The site to be bound mixes greasy and polar chemistry: leucines, valines and a tyrosine lie among charged side chains and backbone groups that need hydrogen-bond partners. A binder must cover the nonpolar surface without stranding the polar groups. The target is a 3H domain-containing protein from the Terrabacteria group, possibly just one domain of it, and the binder is a nanobody. All structures and binding effects described here are computed, not measured.

Target sequence: MHRSTVAVRHGTDNETIADELNLIVDLGATVLDVTVEHPLYGELTAKLQVSSRAEVAQFVHKMQELQAEPLSVLTDGYHLHTIEAPTNEVMGAVRDALRQAGYLAE

Starting nanobody: QVQLQESGGGSVQAGGSLKLSCAASGRTSSIVGVGWFRQAPGQDREFVATILWLDITGYADSVKGRFTISRDNAKNTGYLQMNSLKPEDTAVYYCAAIRFSRGNGGLEPAYWGQGTQVTVSS

Computed backbone of the complex, before any changes:
């Protein structure tokens, strides 16, 4: 398994969050977490551990039920993911898909 | 209005463990979590750890891997498990209720406990 951190930026609406996560999991990768940098608290991290569309949907549904803001609202949509993939080819495909969707923060 | 009461402080030898508790009473919809801060004599109060909505966590670099923050929503209580304690961890530890508001990164300590002393001897 290969792990890498990617920086992304996109809107904080639930549809866009689901679209980003689904791009990653559809390619066979797992999103382990979301991290933002906070000026007082440093790195704020939410564990995700999503590897399928079903798990992404469960996560988004939980946010909606709790009326919770996504962590990236604190940073105008900028956040980091730790991604786990079975091969470097899958990791590269994930970065390419995020770039093509306009989500990759370069 | 939120009122906070810390407990669990005390003296331990280096390498030991303590578990702090922060019991909250009162309610406001803008409180999204709890944080722990500490202050040693002659020093500014510094951030230690926080737990926010959806169990989002943050830790100061100096405590990562040694401290674990958690909470029990049914008891309105936050916890700080402190392992592998060092003399440098000696301080008064304060819990704070964290409010989500615009400005200053959107998260601020709004209500504070009175503090509990932690002393770590070599």
């Amino acid at each position: 398994m290969h792990r890498s951190t990617v920086a992304v930026r996109h809107g904080t609406d639930n549809e866009t969050i689901a679209d980003e996560l689904n791009l990653i999991v559809d390619l066979g990768a797992t999103v382990l977490d979301v991290t933002v940098e906070h000026p007082l608290y440093g790195e704020l991290t939410a564990k995700l551990q999503v590897s399928s569309r079903a798990e992404v949907a469960q996560f988004v549904h939980k946010m909606q039920e709790l009326q919770a803001e996504p962590l990236s609202v604190l940073t105008d949509g900028y956040h980091l993911h730790t991604i786990e993939a079975p091969t470097n080819e899958v990791m590269g495909a994930v970065r390419d898909a995020l770039r093509q969707a306009g989500y990759l923060a370069e | 209005q939120v009122q906070l009461q810390e407990s669990g402080g005390g003296s331990v030898q280096a390498g030991g463990s303590l578990k702090l508790s922060c019991a909250a009473s009162g309610r406001t919809s803008s409180i999204v979590g709890v944080g722990w801060f500490r202050q040693a004599p002659g020093q500014d109060r510094e951030f230690v750890a926080t737990i926010l909505w959806l169990d989002i966590t943050g830790y100061a670099d100096s405590v990562k891997g040694r401290f674990t923050i958690s909470r029990d929503n049914a008891k309105n209580t936050g916890y700080l498990q402190m392992n592998s304690l060092k003399p440098e961890d000696t301080a008064v530890y304060y819990c704070a209720a964290i409010r989500f508001s615009r400005g200053n990164g959107g998260l601020e300590p709004a209500y504070w406990g009175q503090g509990t002393q932690v002393t770590v001897s070599s």

Numbering is sequential along each chain, not an antibody scheme. Every mutation is in the binder, and each mutant is made from and compared with the running best, initially the starting design.

## Mutant 1

What happens when p.Thr57Leu in CDR2 joins p.Phe100Trp in CDR3? The pair is about level with the start by the score and is not kept. Trp100 retains phenylalanine's contacts with target Glu69 and Leu74 and adds Val73. Elsewhere, binder Trp53 gains target Ala68 while binder Leu107 loses target His38, so gains and losses may cancel.

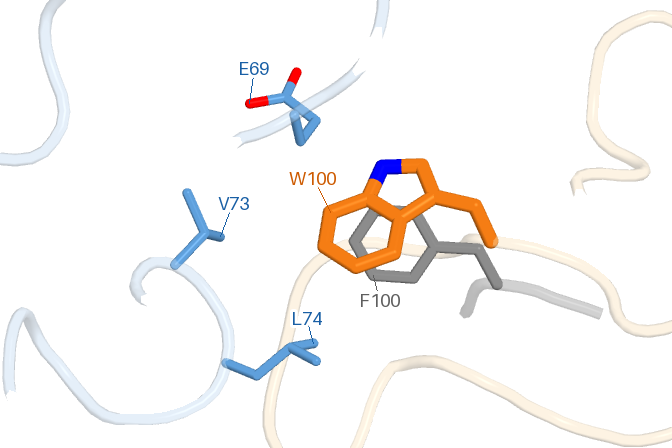
Position 100 under p.Phe100Trp, with the old side chain gray, the new one orange and target Glu69, Val73 and Leu74 blue. Throughout, dashed lines are the polar contacts of just the one model drawn; the discussion ignores those that don't recur across predictions.

## Mutant 2

What does p.Thr57Leu do alone? The prediction is essentially unchanged, and threonine stays. Both residues hydrogen-bond to target Thr45 backbone to backbone, which requires no particular side chain, and leucine adds no contact.

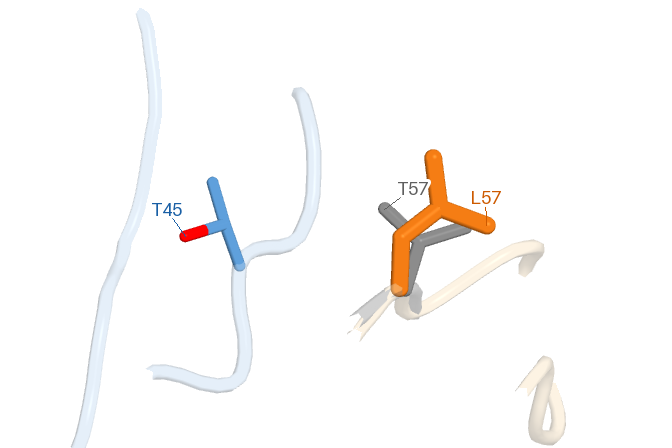
The p.Thr57Leu mutation beside target Thr45.

## Mutant 3

How does p.Phe100Trp fare with p.Gly105Pro, also in CDR3? This mutant comes out ahead in the prediction and becomes the running best. Trp100 again reaches target Val73. Pro105 keeps glycine's backbone hydrogen bond to target His38 and adds packing against His38 and Pro39, while binder Pro109 gains target Leu40. Proline may also stiffen the loop, but its contribution is not isolated.

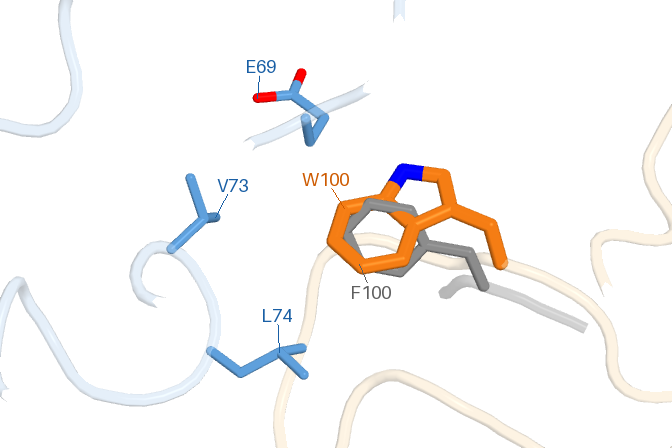
The p.Phe100Trp mutation with target Glu69, Val73 and Leu74.

## Mutant 4

What follows from p.Gly58Gln and p.Tyr59Leu in CDR2? The mutant is far less likely to bind, by the model, and is dropped. Gly58 had only grazed target Glu43 and Leu44, and Tyr59 target Tyr41 and Glu43; now no reliable complex emerges. Glutamine may crowd the target strand, or the lost ring may have supported the nanobody.

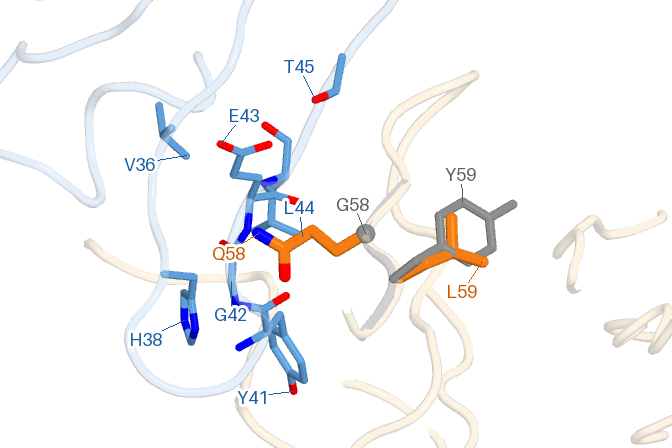
The p.Gly58Gln and p.Tyr59Leu mutations laid onto the earlier pose, near target Tyr41, Glu43 and Leu44.

## Mutant 5

What is the effect of p.Arg102Ala in CDR3? By the score it is roughly a tie, so arginine remains. The salt bridge to target Glu69 disappears, and alanine makes no lasting contact. Such ion pairs often contribute little when water can solvate both charges.

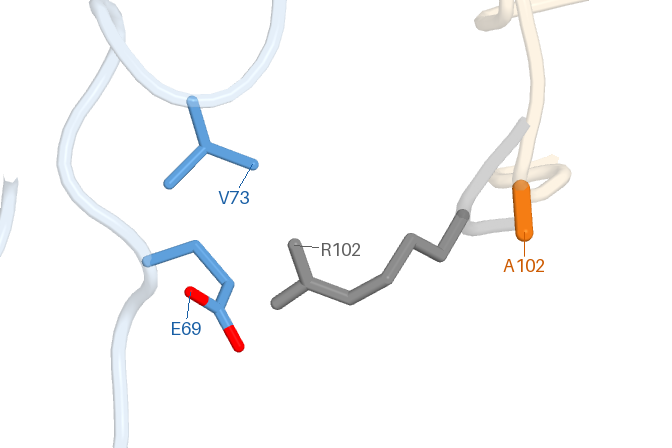
The p.Arg102Ala mutation near target Glu69 and Val73.

## Mutant 6

How do p.Trp53Glu and p.Gly58Asn perform in CDR2? They come out far behind in the prediction and are discarded. Trp53 had rested on target Ala68, and Gly58 had brushed Glu43 and Leu44; the mutant cannot be placed with confidence. A new negative charge near target Glu69, or crowding at position 58, could be responsible.

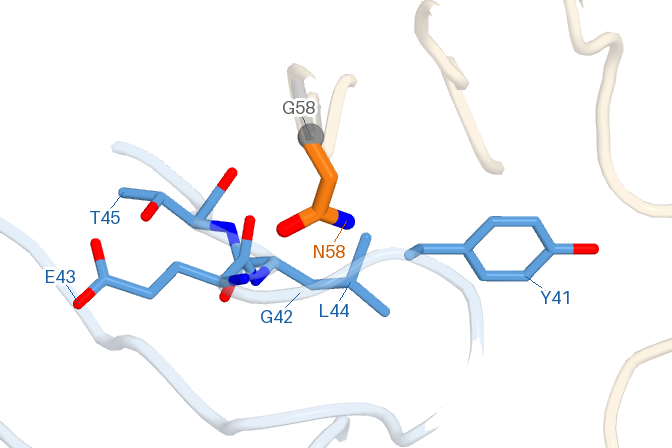
The p.Gly58Asn mutation laid onto the earlier pose, beside target Glu43 and Leu44.

## Mutant 7

Where does p.Pro109Ser in CDR3 lead? It is greatly inferior by the score, and proline stays. Pro109 had lain against target Leu40, whereas serine yields no dependable pose. The mutation removes both a nonpolar ring and a backbone restraint, and either could matter.

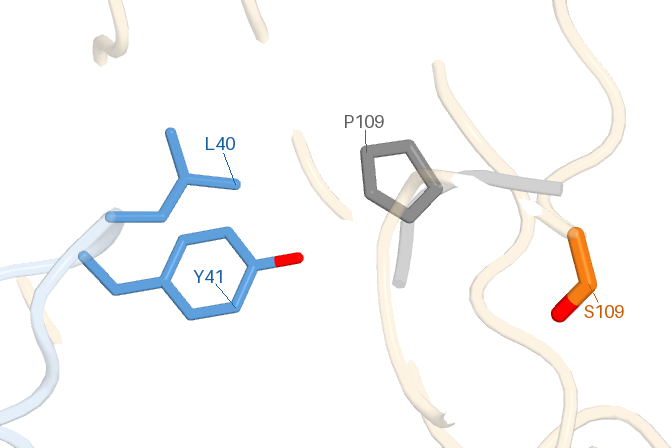
The p.Pro109Ser mutation laid onto the earlier pose, near target Leu40 and Tyr41.

## Mutant 8

What comes of p.Ile56Val in CDR2 with p.Arg102Gly in CDR3? The model rates this mutant less likely to bind, so it is set aside. Valine still touches target Leu44, Ala46 and Leu71, and glycine forfeits the Glu69 salt bridge. Alanine lost that bridge harmlessly, so thinner packing at 56 or a looser CDR3 is the more plausible cause.

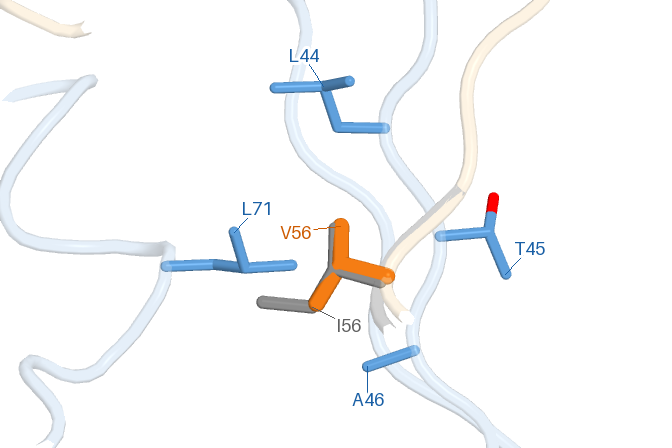
The p.Ile56Val mutation among target Leu44, Ala46 and Leu71.

## Mutant 9

What do p.Ile98Gly and p.Leu107Gln do in CDR3? The pair falls far behind in the prediction and is rejected. Ile98 had merely skimmed target Tyr41, but Leu107 had nestled against His38, Tyr41 and Leu74, with a backbone hydrogen bond to Tyr41. No convincing complex remains. A polar amide probably suits that patch poorly, though glycine could also unsettle the loop.

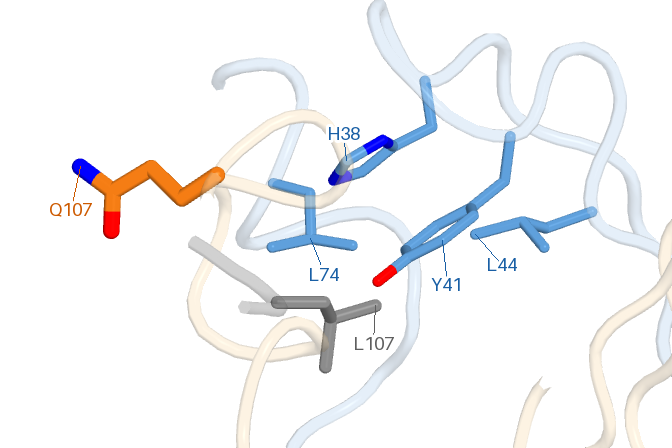
The p.Leu107Gln mutation laid onto the earlier pose, among target His38, Tyr41, Leu44 and Leu74.

## Mutant 10

How does p.Gly103Ser in CDR3 compare? It is superior by the score and becomes the running best. Neither residue holds a steady contact with the target, so contacts do not explain the gain. Serine might favor a useful loop shape.

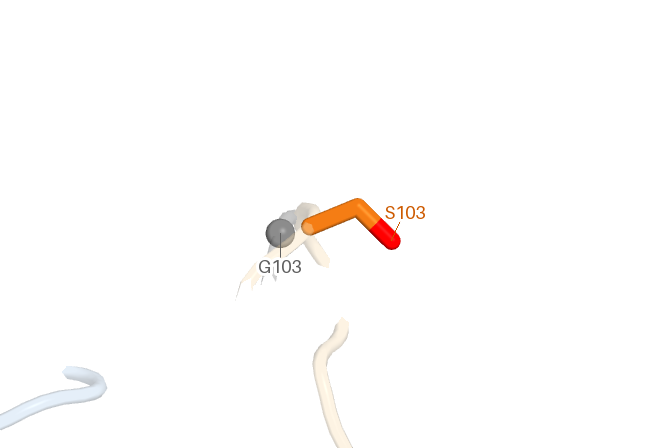
The p.Gly103Ser mutation, with no target residue close enough to draw.

## Mutant 11

What results from p.Thr57Val in CDR2 with p.Trp100Leu in CDR3? By the model, binding becomes much less likely, and neither is kept. Val57 preserves the backbone bond to target Thr45, but Leu100 touches only target Glu69, giving up Val73 and Leu74. New contacts from binder Trp53 and Leu54 to target Ala68 and Met63, respectively, do not compensate.

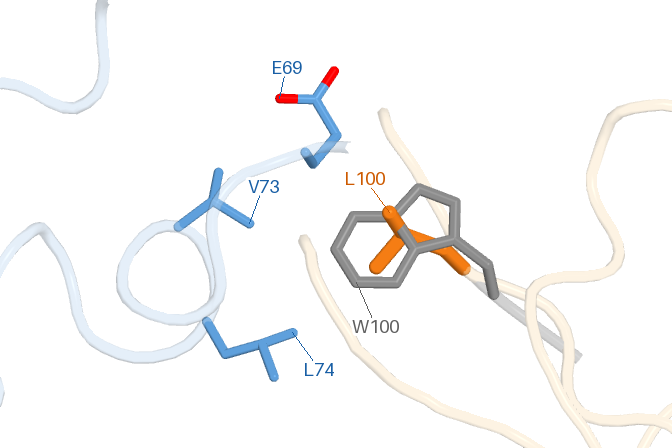
The p.Trp100Leu mutation facing target Glu69, Val73 and Leu74.

## Mutant 12

How does p.Trp100Leu behave by itself? It comes out far behind in the prediction, so tryptophan stays. Leucine loses target Val73 and only grazes Glu69 and Leu74, and a salt bridge from binder Lys64 to target Glu43 brings no rescue. This helical surface seems to need a broad ring, not simply a nonpolar group.

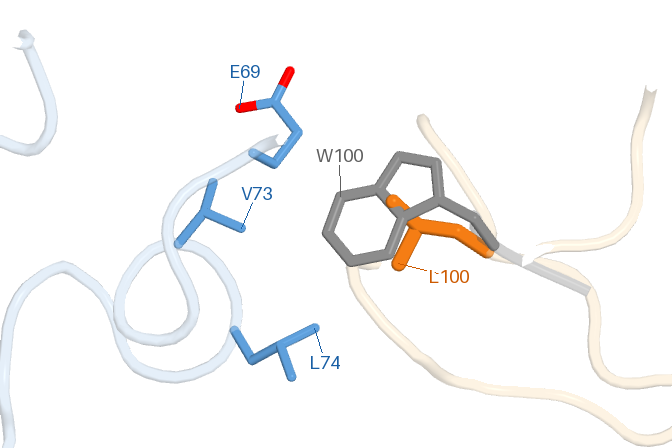
The lone p.Trp100Leu mutation with target Glu69, Val73 and Leu74.

## Mutant 13

What does p.Ile56Trp do in CDR2? The mutant is more likely to bind, by the model, and takes over as the running best. Tryptophan keeps isoleucine's contacts with target Leu44, Ala46 and Leu71 and adds Val34, Thr35, Val36 and Thr45. Its flat indole apparently covers strand surface that isoleucine left open. Binder Trp100 also gains packing with target Leu71 and a hydrogen bond to Glu69.

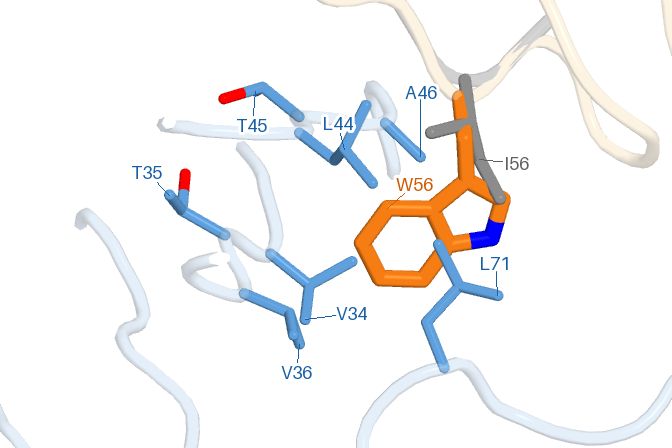
The p.Ile56Trp mutation among target Val34, Thr35, Val36, Leu44, Thr45, Ala46 and Leu71.

## Mutant 14

How does p.Trp53Ile fare in CDR2? It draws about even in the prediction and is not adopted. Tryptophan lay against target Ala68 and Glu69; isoleucine meets Leu66 and Ala68 instead. This position seems to accept nonpolar side chains of different shapes.

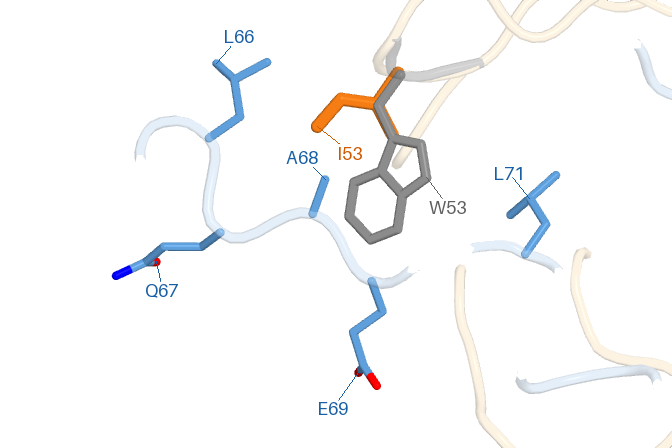
The p.Trp53Ile mutation near target Leu66, Ala68 and Glu69.

## Mutant 15

What follows from p.Leu52Glu in CDR2? The score marks it as far inferior, and leucine is retained. Leu52 had pressed against target Leu44, and glutamate leaves no trustworthy pose. Burying a carboxylate against leucine would strip away its water without offering a polar partner.

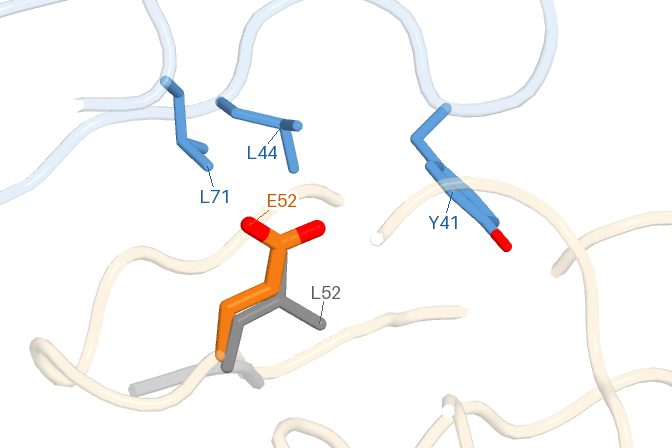
The p.Leu52Glu mutation laid onto the earlier pose, near target Tyr41, Leu44 and Leu71.

## Mutant 16

What happens with p.Leu52Lys and p.Tyr59Trp in CDR2? This mutant is much less likely to bind, by the model, and is dropped. Leu52 had met target Leu44 and Tyr59 had brushed target Tyr41, but now the pose is uncertain. Position 52 probably dislikes either charge, although the larger ring at 59 may share the blame.

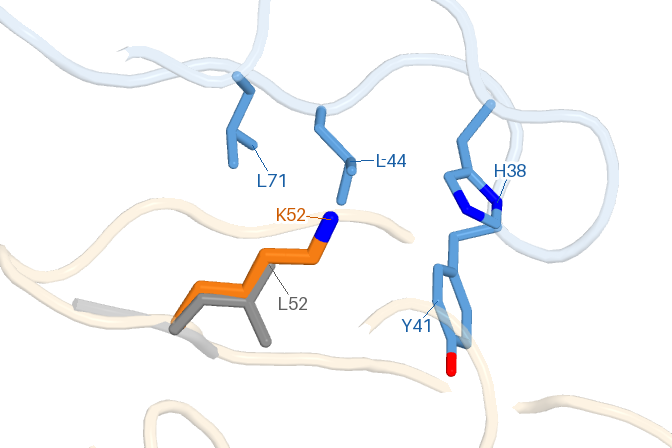
The p.Leu52Lys mutation laid onto the earlier pose, near target His38, Tyr41, Leu44 and Leu71.

## Mutant 17

How do p.Val32Ile in CDR1 and p.Thr57Phe in CDR2 perform? Together they come out ahead in the prediction and become the running best. Phe57 keeps the backbone bond to target Thr45 and adds packing against Thr45 and Lys47, while binder Leu54 loses target Leu66. Position 32 has no steady target contact before or after. The ring offers a plausible explanation, but neither mutation is tested alone.

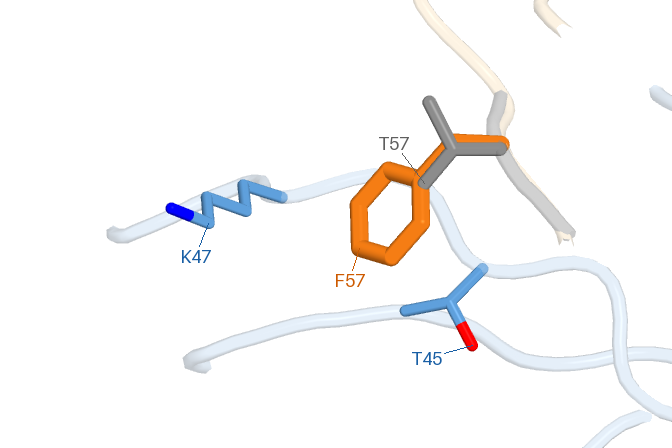
The p.Thr57Phe mutation beside target Thr45 and Lys47.

## Mutant 18

What is the effect of p.Arg102Ser in CDR3? The score shows no clear difference, and arginine stays. Serine only skims target Val73 and Leu74, and target Glu69 loses both the salt bridge and its hydrogen bond from binder Trp100. Neither interaction appears essential.

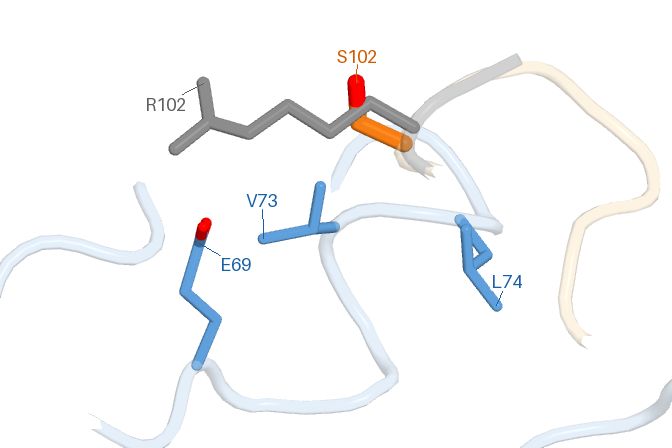
The p.Arg102Ser mutation near target Glu69, Val73 and Leu74.

## What the target wants

Mutant 17 is the overall best, far superior to the start by the score and with a confidently predicted interface. It carries p.Val32Ile, p.Ile56Trp, p.Thr57Phe, p.Phe100Trp, p.Gly103Ser and p.Gly105Pro.

Final nanobody: QVQLQESGGGSVQAGGSLKLSCAASGRTSSIIGVGWFRQAPGQDREFVATILWLDWFGYADSVKGRFTISRDNAKNTGYLQMNSLKPEDTAVYYCAAIRWSRSNPGLEPAYWGQGTQVTVSS

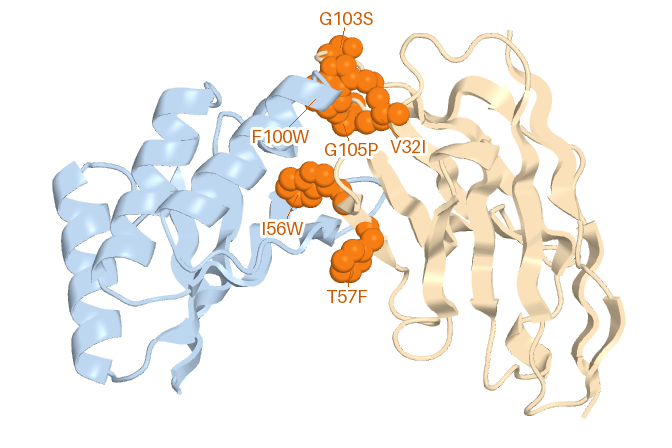
The final complex, with the target pale blue, the binder pale orange and side chains that differ from the start as orange spheres.

The predictions favor broad aromatic rings at two binder positions: Trp56 across the target strands and Leu71, and Trp100 against target Glu69, Val73 and Leu74. They also favor leucine at 52 near target Leu44 and proline at 109 against target Leu40. Evidence from paired mutations supports Leu107 by target Tyr41, Pro105 by target Pro39, and Phe57 along the strand, with its backbone bond to target Thr45 intact. Ser103 helps without a steady contact.

Position 53 accepts either nonpolar residue tested, and the salt bridge from 102 looks optional. The predictions argue against charge at 52, leucine at 100 and serine at 109 and, less certainly, against an acid at 53, a polar side chain at 107 or replacing Gly58.